# Nanobody mutations against a Spirochaetota nucleotidyl transferase domain protein

The target is a polymerase nucleotidyl transferase domain-containing protein from Spirochaetota.

Target sequence: MDINIADYSRTIKTILKHQLKTMILFGSRARGDFNPDSDYDFLIVLKHKEESLLDKIKNSQLDFLNQYDLLASCLVLDESEWKEEQKYPLGKNILKEGKIL

Starting nanobody, numbered sequentially along the chain: QVQLQESGGGLVQPGGSLRLSCAASGRTGFIYSMSWFRQAPGKEREFVATARVLIGRTFYADSVQGRFTVSRDNAKNTVYLQMNSLKPEDTAVYYCAIKVLTSGLRSVRYWGQGTQVTVSS

Here is the predicted structure of the unmutated complex.
């Protein structure tokens, strides 16, 4: 596993703790067809979407950018939103090719 | 709203050198990556090199490592590709690309029009 993925996953789990239901890597980094310029795509599923949690995730993305010059692009959903997303192409692709972290 | 202008392409013999330039203009916002890609006839566009803006690092595709050098002019929002020891396999249209961070922490990529590089005897 890419050390950047492992480190970011640990950061998110630390800042969100029990509010984090699922974290999934998707996109080119999950498929393996990335290049050195490719950003990272993460799905973050929360028990409840609260502004304080969204702010923490935003700050972690800025830290990641400052550290790596790559974006940790985060799709943040609650459980009901994630269930709904699974009916559409993006959610289906995440289920098919995503890597649970 | 963002315009990328490549220059410096042309016809060169094997073993020769070329220097490509790409100037970004318009409302560029926060650029965090400046890159080069290329596309040969009948092939998919492929990554060549990238210059990371904040940390100042460069990365290269294996096929060009040691022969190509990417660099930036901080004052001009310009990225360069110095291509040495050119081979016929380097023949392609070379595209400049930048990544811009938007206020919503989303990445937007802009592409240039491309400049032809032909390596032939």
């Amino acid at each position: 596993m890419d050390i950047n993925i492992a480190d970011y996953s640990r950061t998110i789990k630390t800042i969100l703790k029990h509010q984090l239901k699922t974290m999934i890597l998707f996109g080119s980094r999950a498929r393996g067809d990335f290049n050195p310029d490719s950003d990272y795509d993460f799905l973050i599923v929360l028990k409840h979407k609260e502004e304080s949690l969204l702010d923490k995730i935003k700050n972690s993305q800025l830290d990641f950018l400052n550290q790596y010059d790559l974006l940790a692009s985060c799709l943040v959903l609650d459980e009901s939103e994630w269930k709904e997303e699974q009916k559409y192409p993006l959610g289906k692709n995440i289920l098919k090719e995503g890597k649970i972290l | 709203q963002v315009q990328l202008q490549e220059s410096g392409g042309g016809l060169v013999q094997p073993g020769g050198s070329l220097r490509l330039s790409c100037a970004a203009s318009g409302r560029t916002g926060f650029i965090y990556s400046m890159s080069w890609f290329r596309q040969a006839p009948g092939k998919e566009r492929e990554f060549v090199a990238t210059a990371r803006v904040l940390i100042g690092r460069t990365f290269y595709a294996d096929s060009v490592q040691g022969r190509f050098t990417v660099s930036r002019d901080n004052a001009k929002n310009t990225v360069y590709l110095q291509m040495n020891s050119l081979k016929p396999e380097d023949t392609a249209v070379y595209y400049c690309a930048i990544k811009v961070l938007t206020s919503g922490l989303r990445s937007v990529r802009y592409w240039g029009q491309g400049t032809q590089v032909t390596v032939s005897s």

All structures and outcomes here are computed predictions, and none is confirmed by experiment.

## The CDR loops

Problem: Could you check whether the binder mutation G104D gives the target a stronger predicted partner than the starting design?

Solution: Yes, a stronger predicted partner, and this variant becomes the incumbent, the design to beat. Neither glycine nor aspartate at this CDR3 position touches the target steadily, so contacts do not explain the gain.

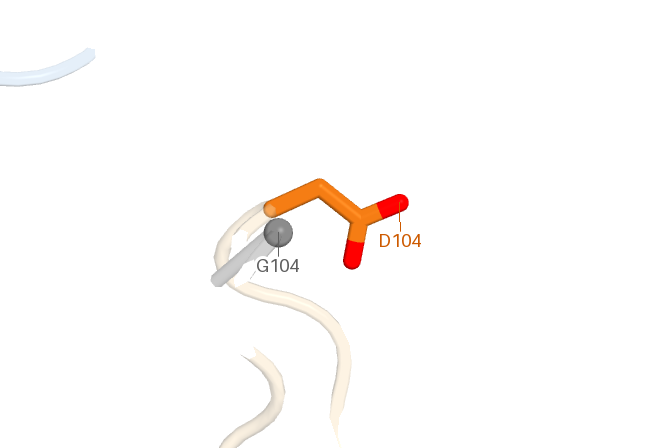
G104D, with the old side chain gray, the new one orange and no target residue (blue in close-ups) near enough to draw. These views use one predicted model apiece and draw its polar contacts as dashes; only those that persist from model to model count as bonds in the text.

Problem: Can you tell me whether Y32K with L105V improves or worsens predicted binding?

Solution: The pair worsens it in the model. In CDR1, Y32 hydrogen-bonds to target D39 and rests against L65 and L71. Lysine trades these for a salt bridge to target D37 and contact with L70, while binder S35 and T50 lose their hydrogen bonds to D37. In CDR3, valine keeps leucine's target partners, K58, Q61 and L62. The lost ring seems the likelier cause, though the mutations are not separated.

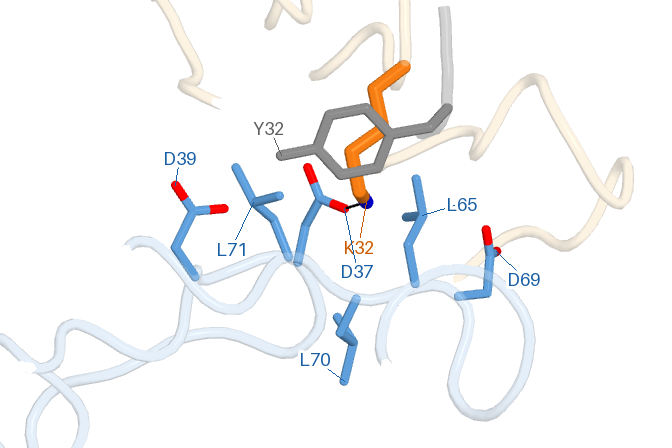
Y32K with target D37, D39, L65, L70 and L71.

Problem: Is my colleague right that the T50K, L101N variant is predicted to bind more poorly than the incumbent?

Solution: Yes, far more poorly, with no reliable complex modelled. In the incumbent, T50 in CDR2 hydrogen-bonds to target D37, and L101 in CDR3 lies against target L71. Lysine may be too long for the first site, and asparagine too polar for the second. Either could be responsible.

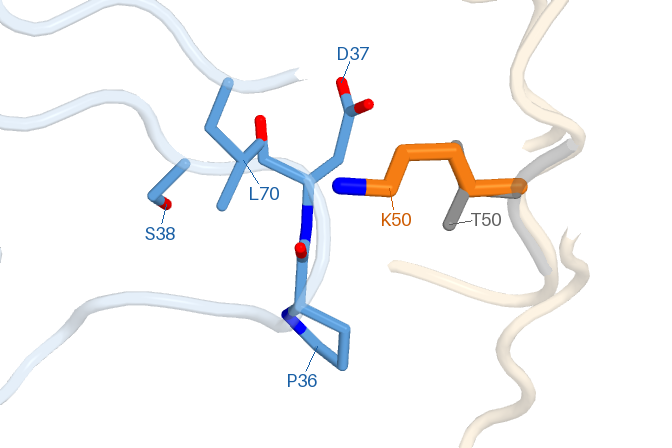
T50K laid onto the incumbent's pose, with target P36, D37, S38 and L70.

Problem: Does Y32R with S107W give better predicted affinity than the incumbent has?

Solution: No, much poorer predicted affinity, and the binder's placement becomes uncertain. Y32 and CDR3's S107 both hydrogen-bond to target D39 in the incumbent. The variant removes both hydroxyls and adds a bulky tryptophan, but cannot show which mutation matters more.

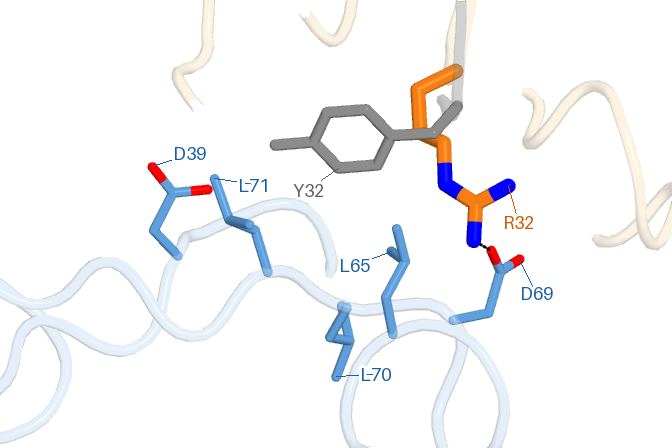
Y32R with target D39, L65, L70 and L71.

## Along the target helix

Problem: Could you let me know whether L105F tends to improve or spoil predicted binding?

Solution: It seems to do neither in the model, so the incumbent stays. Phenylalanine keeps leucine's contacts with target Q61 and L62 but loses K58. Binder Y32 also loses some packing. This helical surface apparently accepts a larger hydrophobic side chain without rewarding it.

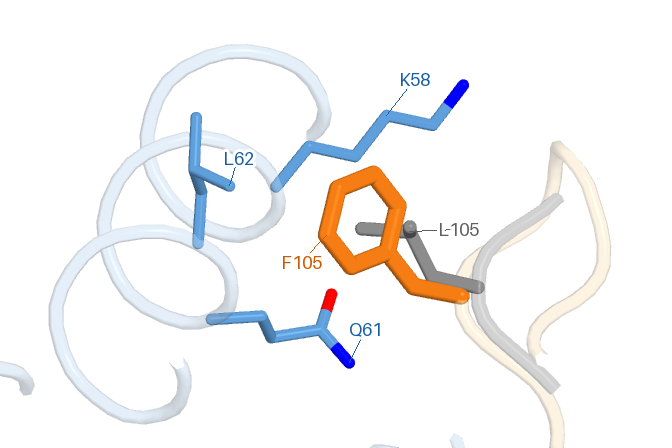
L105F with target K58, Q61 and L62.

Problem: Tighter or looser predicted binding after F30V and Y32R?

Solution: Looser, by prediction. F30 in CDR1 only grazes target L65, and valine makes no lasting contact. R32 still touches L65 and hydrogen-bonds to the target D69 backbone, but gives up D39 and L71. As in the Y32K variant, binder S35 and T50 release target D37, which suggests that the tyrosine helps seat its neighbours.

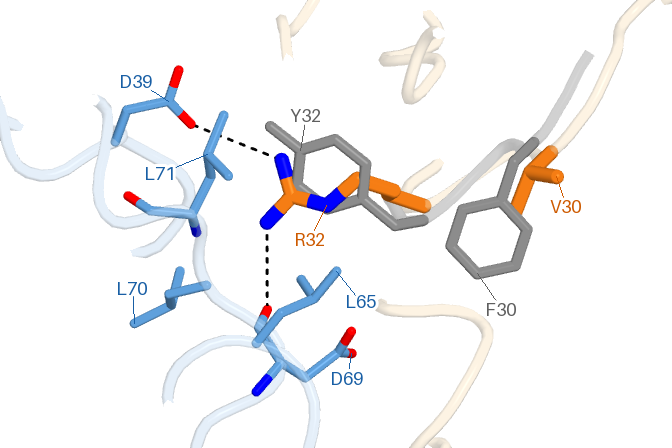
Y32R and F30V with target D39, L65, D69 and L71.

Problem: If you have time, could you check whether R52K with L54Y makes a stronger predicted partner than the incumbent?

Solution: No, an equivalent one in the model, and it is not kept. In CDR2, R52 hydrogen-bonds to the backbone of target P36 and Y68, whereas lysine forms a salt bridge with D37. Y54 preserves leucine's contact with target L65 and its backbone hydrogen bond to D69. The backbones of binder G56 and R57 gain bonds to D69 as V53 loses its own, so the exchanges may cancel.

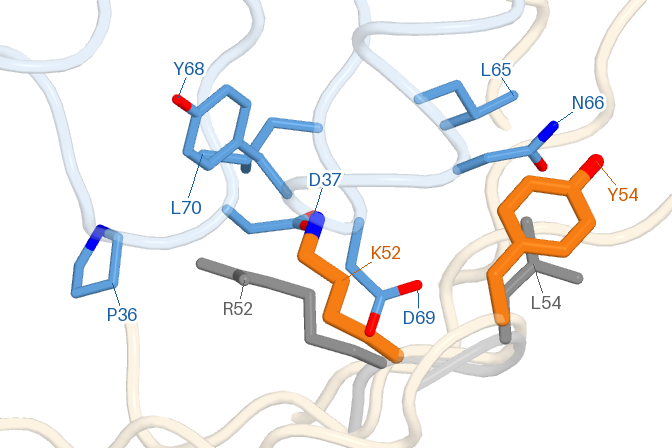
R52K and L54Y with target P36, D37, L65, Y68 and D69.

Problem: Does L105D improve or worsen modelled binding?

Solution: It greatly worsens modelled binding. Aspartate gains a salt bridge with target K58 but loses leucine's packing against Q61 and L62. Binder Y32 also slips off target L71, and T50 loses its bond to D37. An exposed ion pair probably cannot repay the loss of hydrophobic cover on the helix.

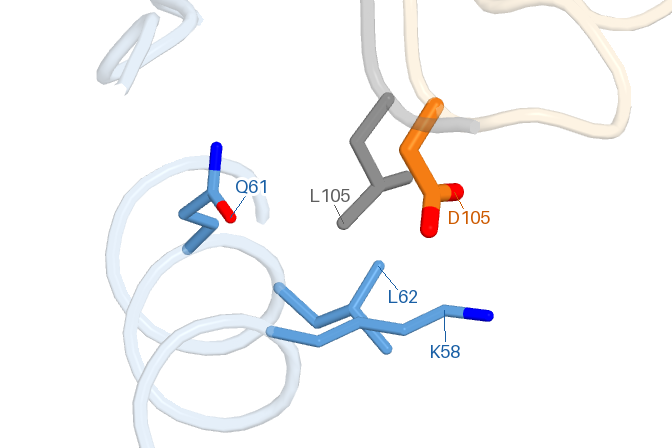
L105D with target K58, Q61 and L62.

## Around target D37 and D39

Problem: My colleague expects the S33P, S35D variant to bind more poorly than the incumbent. Do the predictions agree?

Solution: No, predicted binding is comparable, and the incumbent stays. Both CDR1 serines hydrogen-bond to target D37. Proline instead meets target L65 and D69, while D35 puts a like charge beside D37. The binder shifts, bringing F30 against target L62 and L65, and L101 against Q61. That new packing may offset the lost hydrogen bonds.

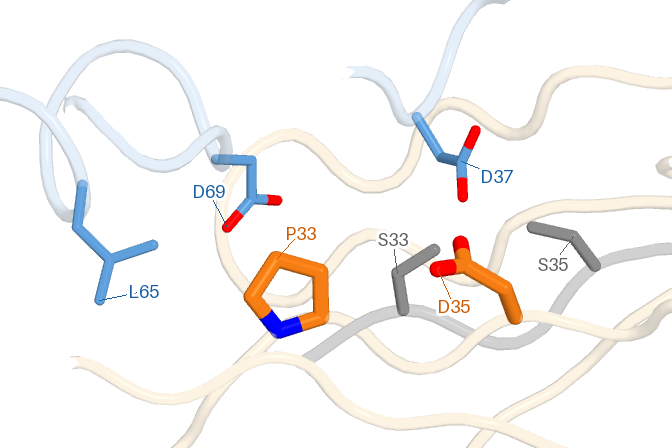
S33P and S35D with target D37, L65 and D69.

Problem: Does S33P with K99N raise predicted affinity above the incumbent's?

Solution: No, predicted affinity is far poorer, and the model finds no convincing complex. K99 in CDR3 forms salt bridges with target D37 and D39 and hydrogen-bonds to the D37 backbone. Asparagine lacks both its charge and its reach. S33P removes another bond to D37 but is tolerated alongside S35D, so K99N is the main suspect, though it is not tested alone.

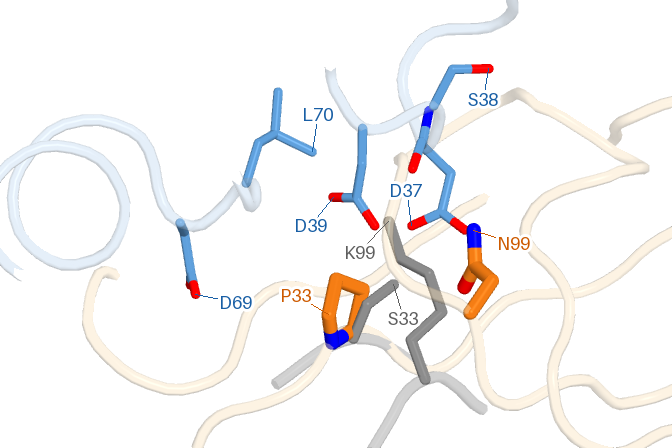
K99N and S33P laid onto the incumbent's pose, with target D37, S38, D39 and D69.

Problem: I would appreciate knowing whether Y32R alone tends to improve or spoil predicted binding.

Solution: It spoils predicted binding badly, leaving no dependable binding geometry. Arginine might seem a natural partner for target D39, but tyrosine both bonds to D39 and covers target L65 and L71, a mixed site that probably favors a ring with a polar tip. This mutation could account for the Y32R, S107W result by itself. Why the loss is milder alongside F30V is unclear.

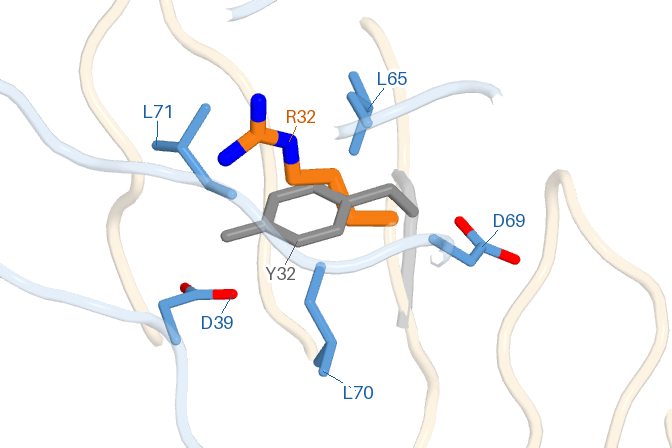
Y32R laid onto the incumbent's pose, with target D39, L65, L70 and L71.

## CDR2 and CDR3

Problem: Is binding predicted to be tighter or looser after V53A and I55A?

Solution: Neither, really, in the prediction, so the incumbent stays. V53 and I55 in CDR2 hydrogen-bond to target D69 through their backbones, and I55 also leans on it. Neither alanine holds a steady contact, but binder R57 gains a hydrogen bond to the target Q67 backbone. The loop appears to have more than one way to grip.

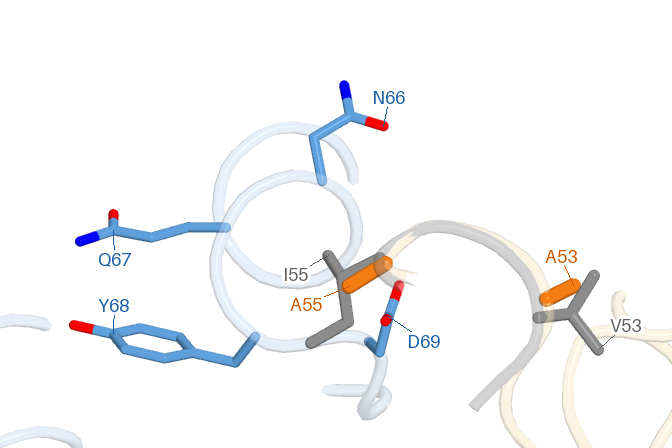
I55A and V53A with target N66, Q67, Y68 and D69.

Problem: Could you check whether I55L with S103E gives the target a stronger predicted partner?

Solution: Yes, a stronger predicted partner, and both mutations join G104D in the new incumbent. Leucine repeats isoleucine's packing and backbone bond with target D69. In CDR3, E103 only brushes target K58, as serine does. Charge attraction there is conceivable, but no salt bridge appears, and binder V53 loses its bond to D69. The contacts leave the gain unexplained.

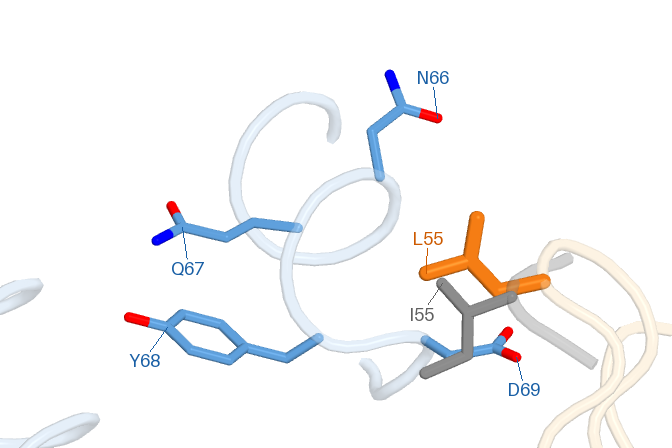
I55L with target N66, Q67, Y68 and D69.

Problem: Can you tell me whether R52D with L105F improves or worsens predicted binding?

Solution: The pair sharply worsens it, and no trustworthy complex is predicted. The variant gives up R52's bonds to the target P36 and Y68 backbone and replaces the leucine on the target helix. L105F alone is neutral on the previous incumbent, so suspicion falls on R52D, whose negative charge may be repelled by target D37 and D69.

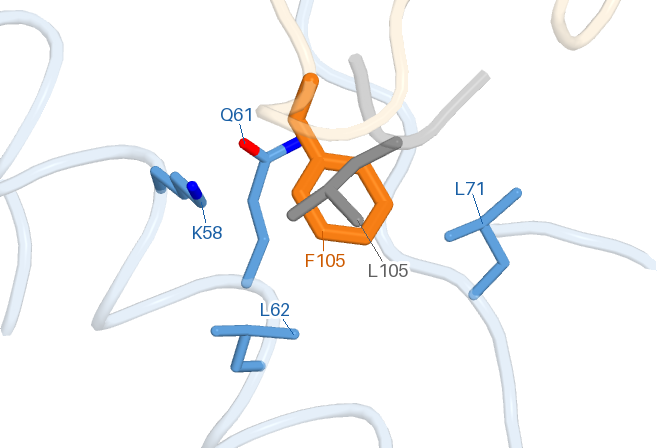
L105F with target K58, Q61, L62 and L71.

Problem: Is it true, as my colleague thinks, that R109Q weakens predicted binding?

Solution: No, predicted binding is comparable, and the mutation is not kept. R109 in CDR3 forms a salt bridge with target D37 in the starting design but hardly reaches it in the incumbent. Glutamine makes no stable contact, so there is probably little to lose.

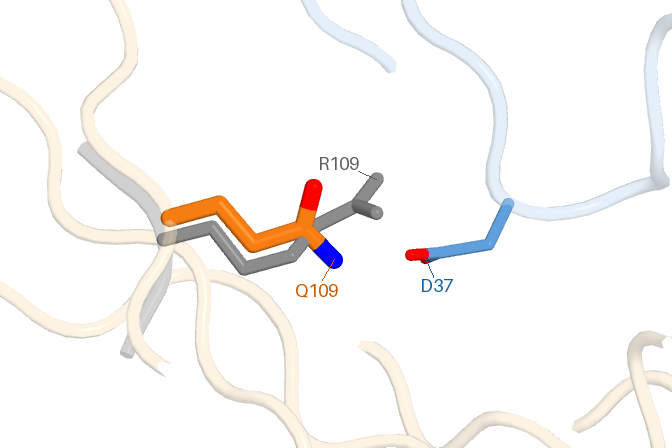
R109Q with target D37.

Problem: Does R52G with V53R give better predicted affinity than the incumbent has?

Solution: Yes, better predicted affinity, and this variant becomes the incumbent. Glycine gives up R52's hydrogen bonds but removes a like charge near target R29. Where V53 only skims target D69, R53 bonds to it through the backbone. Binder L55 gains contact with target Q67 and Y68, and R57 with D69, although S33 releases D37. Glycine may let CDR2 settle around D69, but neither mutation can be credited separately.

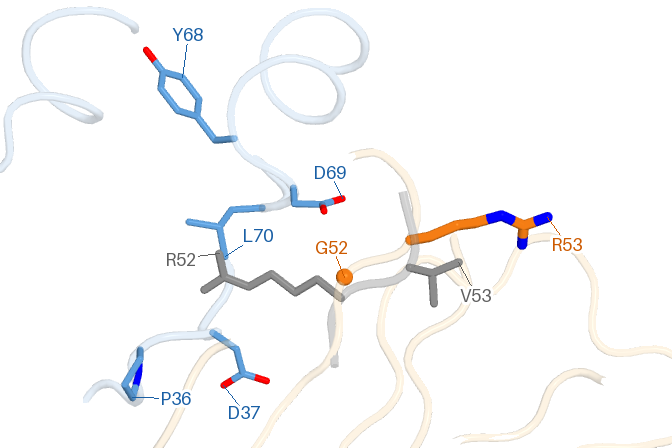
R52G and V53R with target P36, D37, Y68, D69 and L70.

## What this target wants

The best design carries R52G, V53R, I55L, S103E and G104D. It is predicted to bind far better than the start, with a confidently modelled interface.

Final sequence: QVQLQESGGGLVQPGGSLRLSCAASGRTGFIYSMSWFRQAPGKEREFVATAGRLLGRTFYADSVQGRFTVSRDNAKNTVYLQMNSLKPEDTAVYYCAIKVLTEDLRSVRYWGQGTQVTVSS

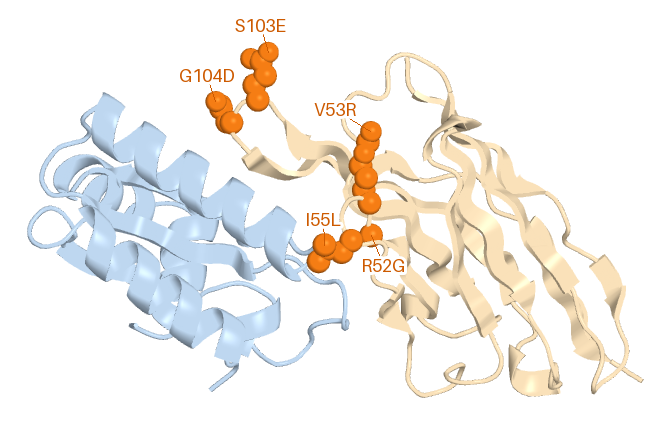
The final complex, with the target pale blue, the binder pale orange and side chains that differ from the start as orange spheres.

At target D37 and D39, the predictions favor keeping binder K99 as a long, positive partner and Y32 as a ring that bonds to D39 while covering L65 and L71. Small hydroxyl side chains at binder 35 and 50 bond to D37, and aromatic F47 and F59 cover target P36, although those two are never varied.

Target D69 is held mainly by the CDR2 backbone, from binder 53 to 57, where G52, R53 and L55 are favored in combination. Hydrophobic side chains suit binder 105, against target K58, Q61 and L62, and probably 101, against L71. Acidic residues at binder 103 and 104 accompany predicted gains without forming firm contacts.

The predictions argue against a basic residue at binder 32 and aspartate at 105. With less certainty, because they appear only in pairs, they also disfavor T50K, R52D, K99N and L101N. In these models, a new salt bridge is a poor trade for established hydrophobic packing.